# Mutating a minibinder against a DUF2470 domain-containing protein

The target is a DUF2470 domain-containing protein from Microbacteriaceae.

Target sequence: MTAFEPDVVAAILSHMNNDHPDDNLVIVRAFGAPDAERAAMVDLDTVGGTWTAWLVPEDETVQVVIPWPAGTIATRGEVRREIVALYDAASSALGLPARDHVG

Starting binder sequence: GPAEARRRMLRFYYRLFLFLREQYRASRSPRKKRYLARVFAIQVNAVLKDHPEEAERALEVLARDPEAFLPLWERILRRLIREA

The two are predicted to dock like this:
Amino acid sequence: MTAFEPDVVAAILSHMNNDHPDDNLVIVRAFGAPDAERAAMVDLDTVGGTWTAWLVPEDETVQVVIPWPAGTIATRGEVRREIVALYDAASSALGLPARDHVG
Amino acid sequence: GPAEARRRMLRFYYRLFLFLREQYRASRSPRKKRYLARVFAIQVNAVLKDHPEEAERALEVLARDPEAFLPLWERILRRLIREA
Repeated sequence: MTAFEPDVVAAILSHMNNDHPDDNLVIVRAFGAPDAERAAMVDLDTVGGTWTAWLVPEDETVQVVIPWPAGTIATRGEVRREIVALYDAASSALGLPARDHVG
Repeated sequence: GPAEARRRMLRFYYRLFLFLREQYRASRSPRKKRYLARVFAIQVNAVLKDHPEEAERALEVLARDPEAFLPLWERILRRLIREA
């Protein structure tokens, strides 16, 4: 099982958690934690990503592991593409407006 | 094109389902199983958004007997992938 370099993982996690916290929440609500009030991305590898979700009423956490839409991937560029794909699928599943982007 | 995008989306939901099914079968927590059932319901509605009667039938099975839902949903996803 191939992992990414730790610096690459840390940079992606930091970007998702600092710049896209709402995207994390949308992803986990669709695919693992419908009642989540907050979420953070905590790990990723060639197979998928891992998030922690917080369930405020009971102050409980759950881990949500989600496979990449393309399956196993190899590169940092693919990770970014897969996260965008996860967000788009999650947004659609929750009935949220589509974001503009060019494939 | 649109057919390729639909096949990619269906394959993602299939991988996600396999992953969640393993978690469902491994869990001994009624709370976690109920939570996973809600996630399955989101999948059904997303995948079958254009086929609400089929979605309602699958959701009825899910509510009545989640263990019967698991093989049913796998068959539906595999069929949709073949047809896409």

All structures and binding effects described here are computed predictions, not measurements.

Design 1. For binding to the target, the pair F12→I and L16→V is predicted to be detrimental. In the starting binder, F12 lies against target F31, I66, P69 and L86, and its neighbor on the first helix, L16, also meets F31. The mutant cannot be placed reliably, perhaps because the smaller side chains underfill this hydrophobic patch. The starting binder remains the running best.

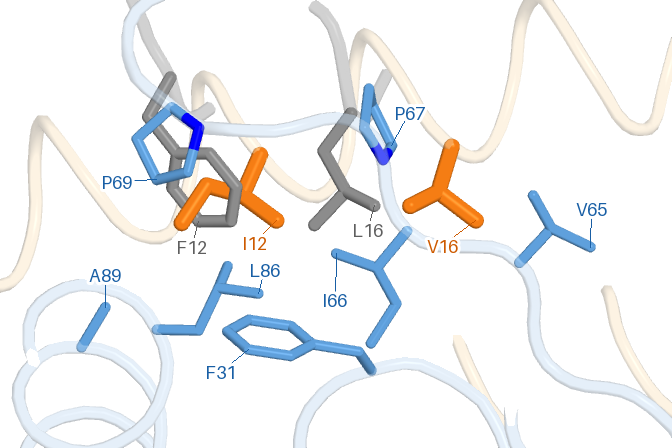
F12→I and L16→V near target F31, I66, P69 and L86, with old side chains gray, new ones orange and target residues blue. Each close-up shows one of several predicted models, with close polar atoms joined by dashes; the text goes by what most predictions agree on, which may be fewer bonds.

Design 2. Should Y13→A be adopted, the target is expected to be held about equally tightly. Alanine gives up the tyrosine's contact with target F31, and binder F12 loses touch with target I66. Neither contact seems essential, but without a gain the running best stands.

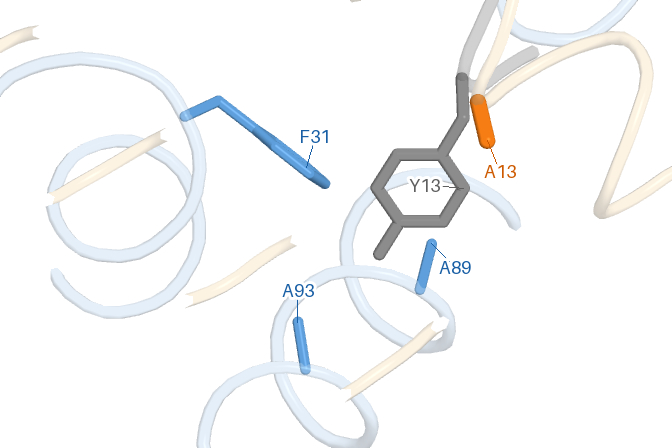
Y13→A with target F31, A89 and A93.

Design 3. Following F12→W, Y35→R and I42→R, predicted affinity increases relative to the running best. W12 keeps target F31, P69 and L86, exchanges I66 for A89, and adds a hydrogen bond to the P67 backbone, which phenylalanine's ring cannot donate. On the second helix, R35 rests on target P34 and L55, where tyrosine met D35 and L55. R42 leaves target P34 to lie along A30 and L94 and hydrogen-bond to the R29 backbone. No one mutation can be credited, and all three are carried forward.

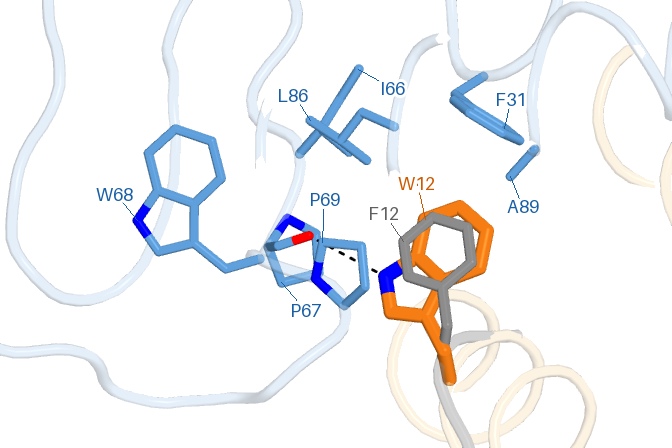
F12→W amid target F31, P67, P69, L86 and A89.

Design 4. With R15→K, L16→T and R31→K, modelled binding deteriorates sharply. In the running best, R15 hydrogen-bonds to the backbone of target P69, L16 covers F31 and P67, and binder R31 forms a salt bridge with target E60. No dependable complex emerges for the mutant. Lysine keeps the charge but offers less reach and fewer hydrogen bonds, while threonine supplies less hydrophobic surface. The mutations are discarded.

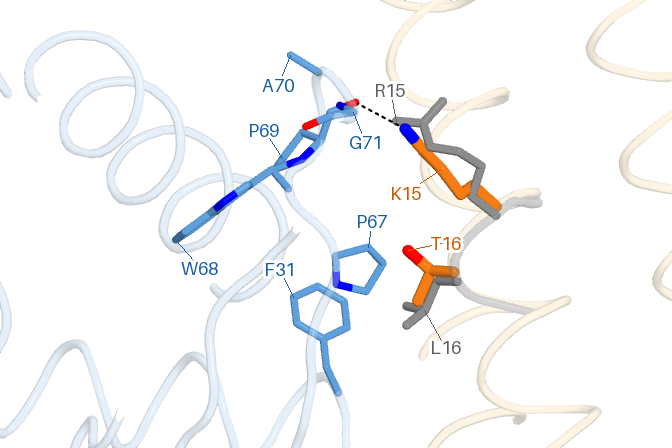
R15→K and L16→T beside target F31, P67 and P69.

Design 5. The modelled interface after R38→M, Q43→M and A46→F is plausibly less stable. M38 still touches target P34 but cannot keep arginine's salt bridge to D35. Position 43 makes no lasting contact either way. F46 adds target S92 to its A93 contact, and binder R35 gains a salt bridge to target E60, apparently without compensating. The running best is unchanged.

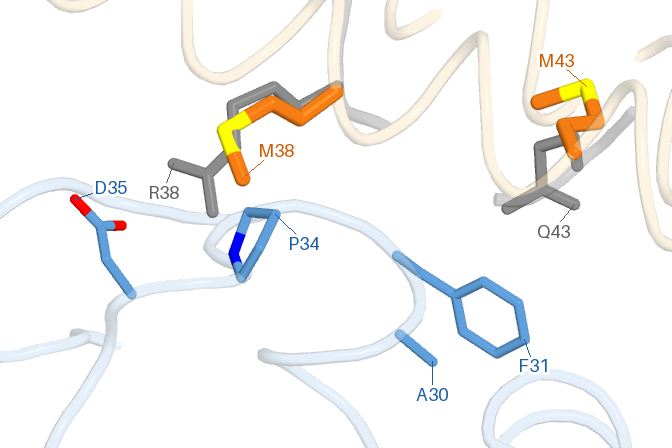
R38→M and Q43→M with target A30, F31, P34 and D35.

Design 6. The pair R15→H and L20→F is predicted to be strongly detrimental to binding. Its position on the target is uncertain, so new contacts cannot be read. Histidine may be too short for arginine's hydrogen bond to the target P69 backbone, or phenylalanine may crowd a site where leucine only grazes target F31. Neither is kept.

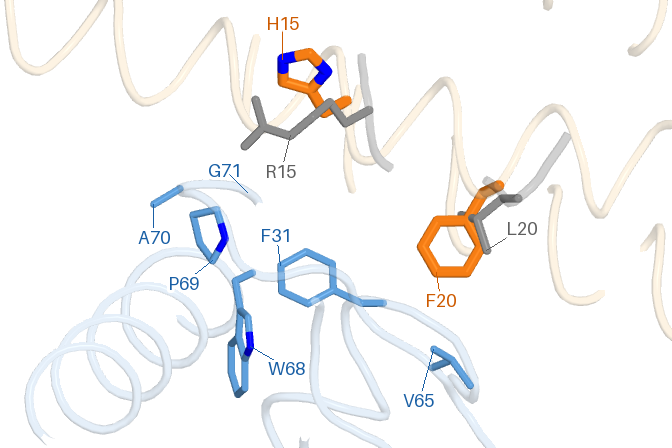
R15→H and L20→F near target F31, V65 and P69.

Design 7. With L20→A and R38→E, the binder is expected to hold the target much more weakly. A20 loses leucine's marginal contact with target F31. E38 stays against target P34 but forfeits the salt bridge to D35, although binder R35 now pairs with that aspartate. Reversing the charge near an acidic residue is a likely cost, and shrinking L20 could also disturb the binder's own packing. Both are dropped.

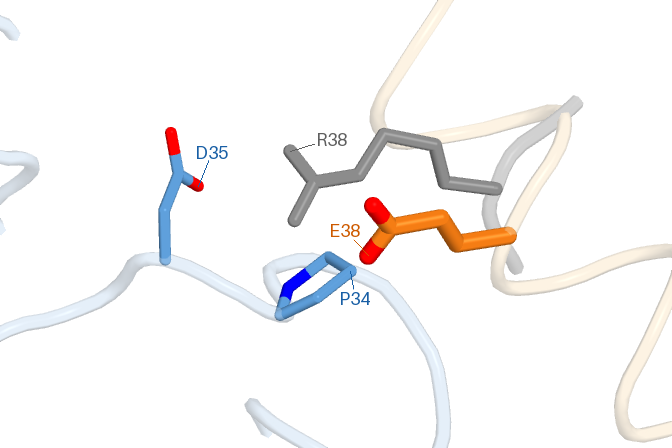
R38→E beside target P34 and D35.

Design 8. Following F19→V, computed affinity increases over the running best. Both side chains sit against target V65 from the first helix, so the contacts do not explain the gain. A compact hydrophobic group evidently suffices here, and V19 is carried forward.

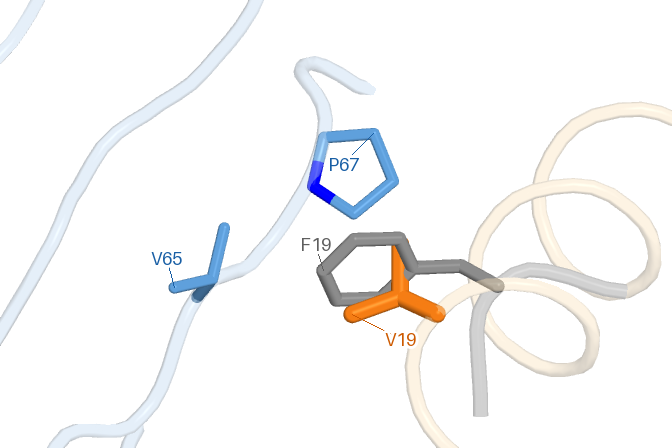
F19→V next to target V65 and P67.

Design 9. For R35→D and V39→F, predicted binding deteriorates greatly. In the running best, R35 spans target A33, P34, L55 and V62 and pairs with E60. Aspartate keeps only P34 and brings its negative charge close to the target's own D35, probably causing repulsion. F39 spreads along target R29 through P34, beyond valine's F31, G32 and P34, but more contact need not mean better fit. The pair is rejected.

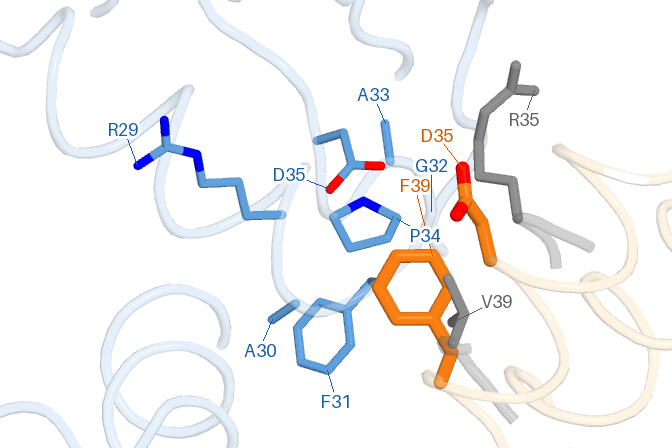
V39→F and R35→D along the target stretch from R29 to D35.

Design 10. After W12→I and L20→V, the predicted interface is plausibly far less stable. The model finds no trustworthy placement. Isoleucine cannot reproduce tryptophan's hydrogen bond to the target P67 backbone and is unlikely to cover the same broad patch. L20 only brushes target F31, though its replacement may also contribute. The running best stays.

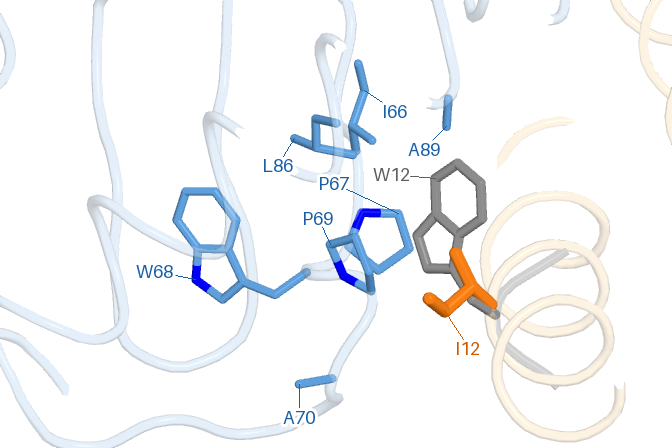
W12→I laid onto the earlier design's pose, near target P67, P69, L86 and A89.

Design 11. For binding, A46→V is predicted to be beneficial. Alanine on the second helix scarcely reaches target A93, whereas valine settles against it. Binder R42 also gains contact with A93 and a hydrogen bond to its backbone. The extra methyl groups plausibly close a small gap, and V46 joins the running best.

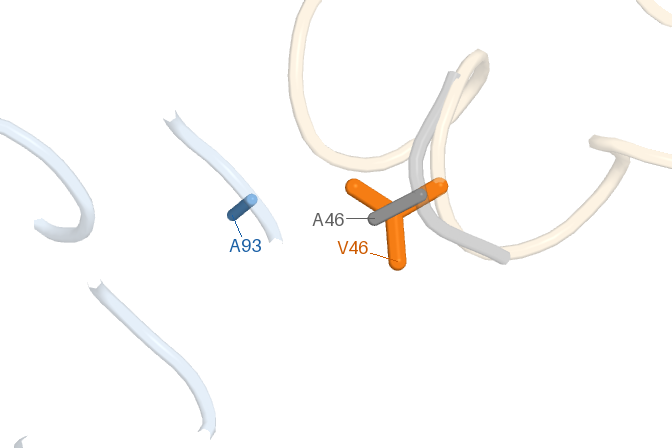
A46→V facing target A93.

Design 12. Should Y13→F, R35→V and R42→K be adopted, the target is expected to be held far more weakly. Position 13 loses only faint contacts with target F31 and A93. V35 retains target P34 but loses L55 and the E60 salt bridge, although binder R31 now pairs with E60. K42 merely skims target A30 and L94 and loses the A93 hydrogen bond. The missing arginines are the likeliest cause, and the set is discarded.

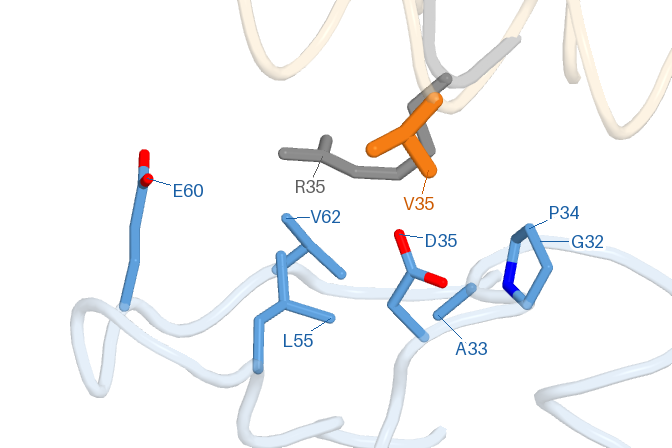
R35→V with target P34, L55, E60 and V62.

Design 13. Following R8→A, predicted affinity stays about level with the running best. Neither side chain engages the target consistently from this spot on the first helix, which fits the neutral result. R8 is retained.

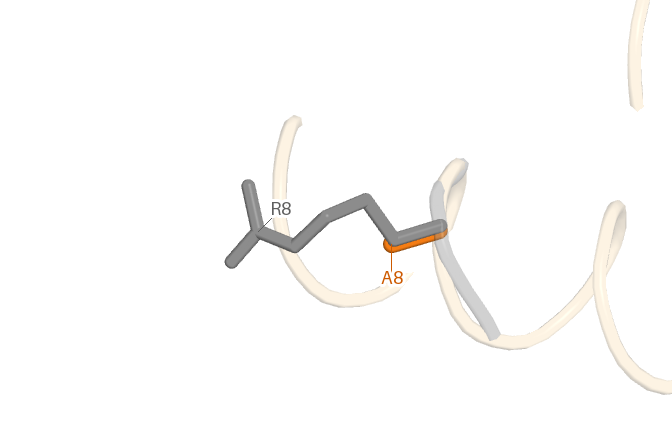
R8→A, with no target residue close enough to draw.

Design 14. With W12→L, L16→I and V39→H, computed binding deteriorates markedly. L12 keeps target F31 and L86 but loses P69, A89 and both packing and hydrogen bonding at P67. I16 adds target I66. H39 hydrogen-bonds to the target G32 backbone but gives up F31 and P34, and binder R35 and R38 also leave P34. Both helices appear to lose their snug fit, and none of the mutations is kept.

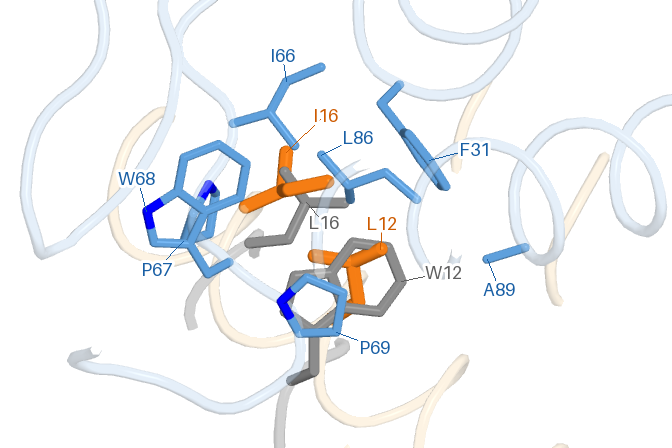
W12→L and L16→I near target F31, I66, P67 and L86.

Design 15. The modelled interface after R15→T and L16→Y is plausibly much less stable. T15 touches target P67 but lacks arginine's hydrogen bonds to the W68 and P69 backbone. Y16 keeps leucine's contacts and adds target I66 and a hydrogen bond to the F31 backbone, while binder R42 loses its bond to target A93. The additions seem not to repay the losses, so the running best stands.

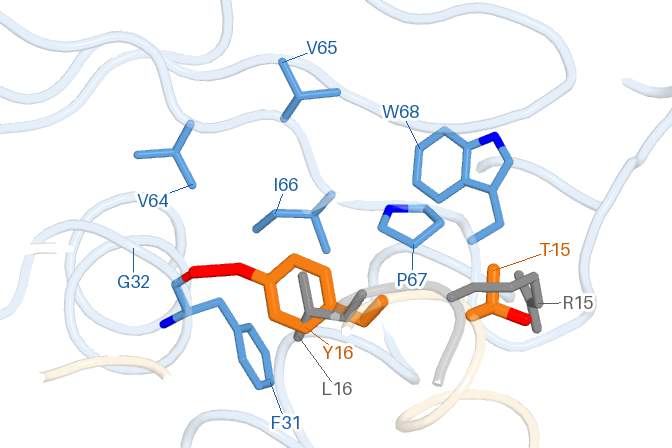
L16→Y and R15→T beside target F31, I66, P67 and W68.

Design 16. The pair K32→G and N45→R is predicted to be beneficial for binding. Neither second-helix position contacts the target steadily, before or after. Binder R35, however, trades target L55 for V62 and gains a hydrogen bond to the backbone of the target's G32. The effect may therefore be indirect and cannot be assigned to either mutation. Both are carried forward.

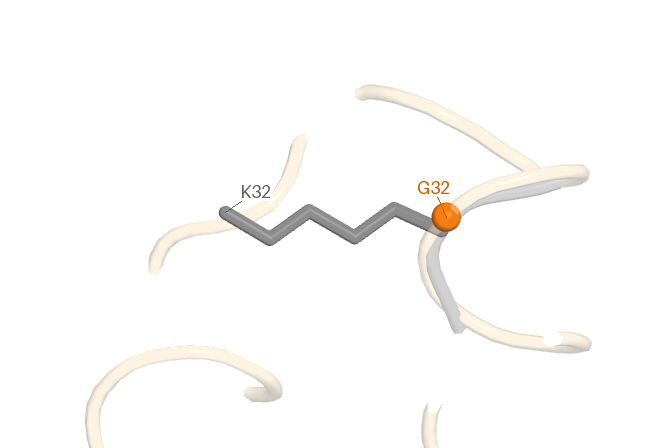
Binder K32→G, with no target residue close enough to draw.

Design 16 is the best overall, combining F12→W, F19→V, K32→G, Y35→R, I42→R, N45→R and A46→V. Its interface is modelled with confidence, and it is predicted to bind far better than the starting binder.

Final binder sequence: GPAEARRRMLRWYYRLFLVLREQYRASRSPRGKRRLARVFARQVRVVLKDHPEEAERALEVLARDPEAFLPLWERILRRLIREA

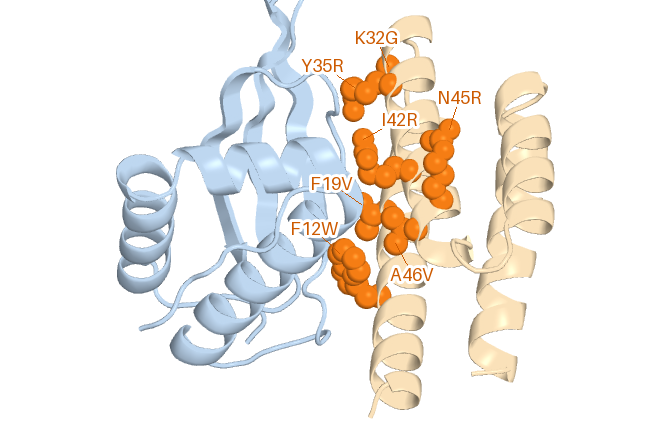
The final complex, with the target pale blue, the binder pale orange and side chains that differ from the start as orange spheres.

For this target, the predictions favor hydrophobic packing bordered by arginines. On the binder's first helix, W12 covers target F31, P67, P69, L86 and A89 and donates a backbone hydrogen bond, L16 packs beside it, and R15 reaches the target W68 and P69 backbone. Compact valines suit binder position 19 against target V65, position 39 against F31, G32 and P34, and position 46 against A93. On the second helix, R31 and R38 meet the acidic target residues E58, E60 and D35, while R35 and R42 combine packing with hydrogen bonds to the target's G32 and A93 backbone.

The predictions disfavor designs with aliphatic residues at binder position 12, acids at 35 or 38, shorter replacements for the interface arginines, or bulky rings at 39 or 46. Designs that replace L16 or L20 also fare poorly. These warnings all come from combined mutations, so individual blame is uncertain, whereas the predicted gains from V19 and V46 are each seen in isolation.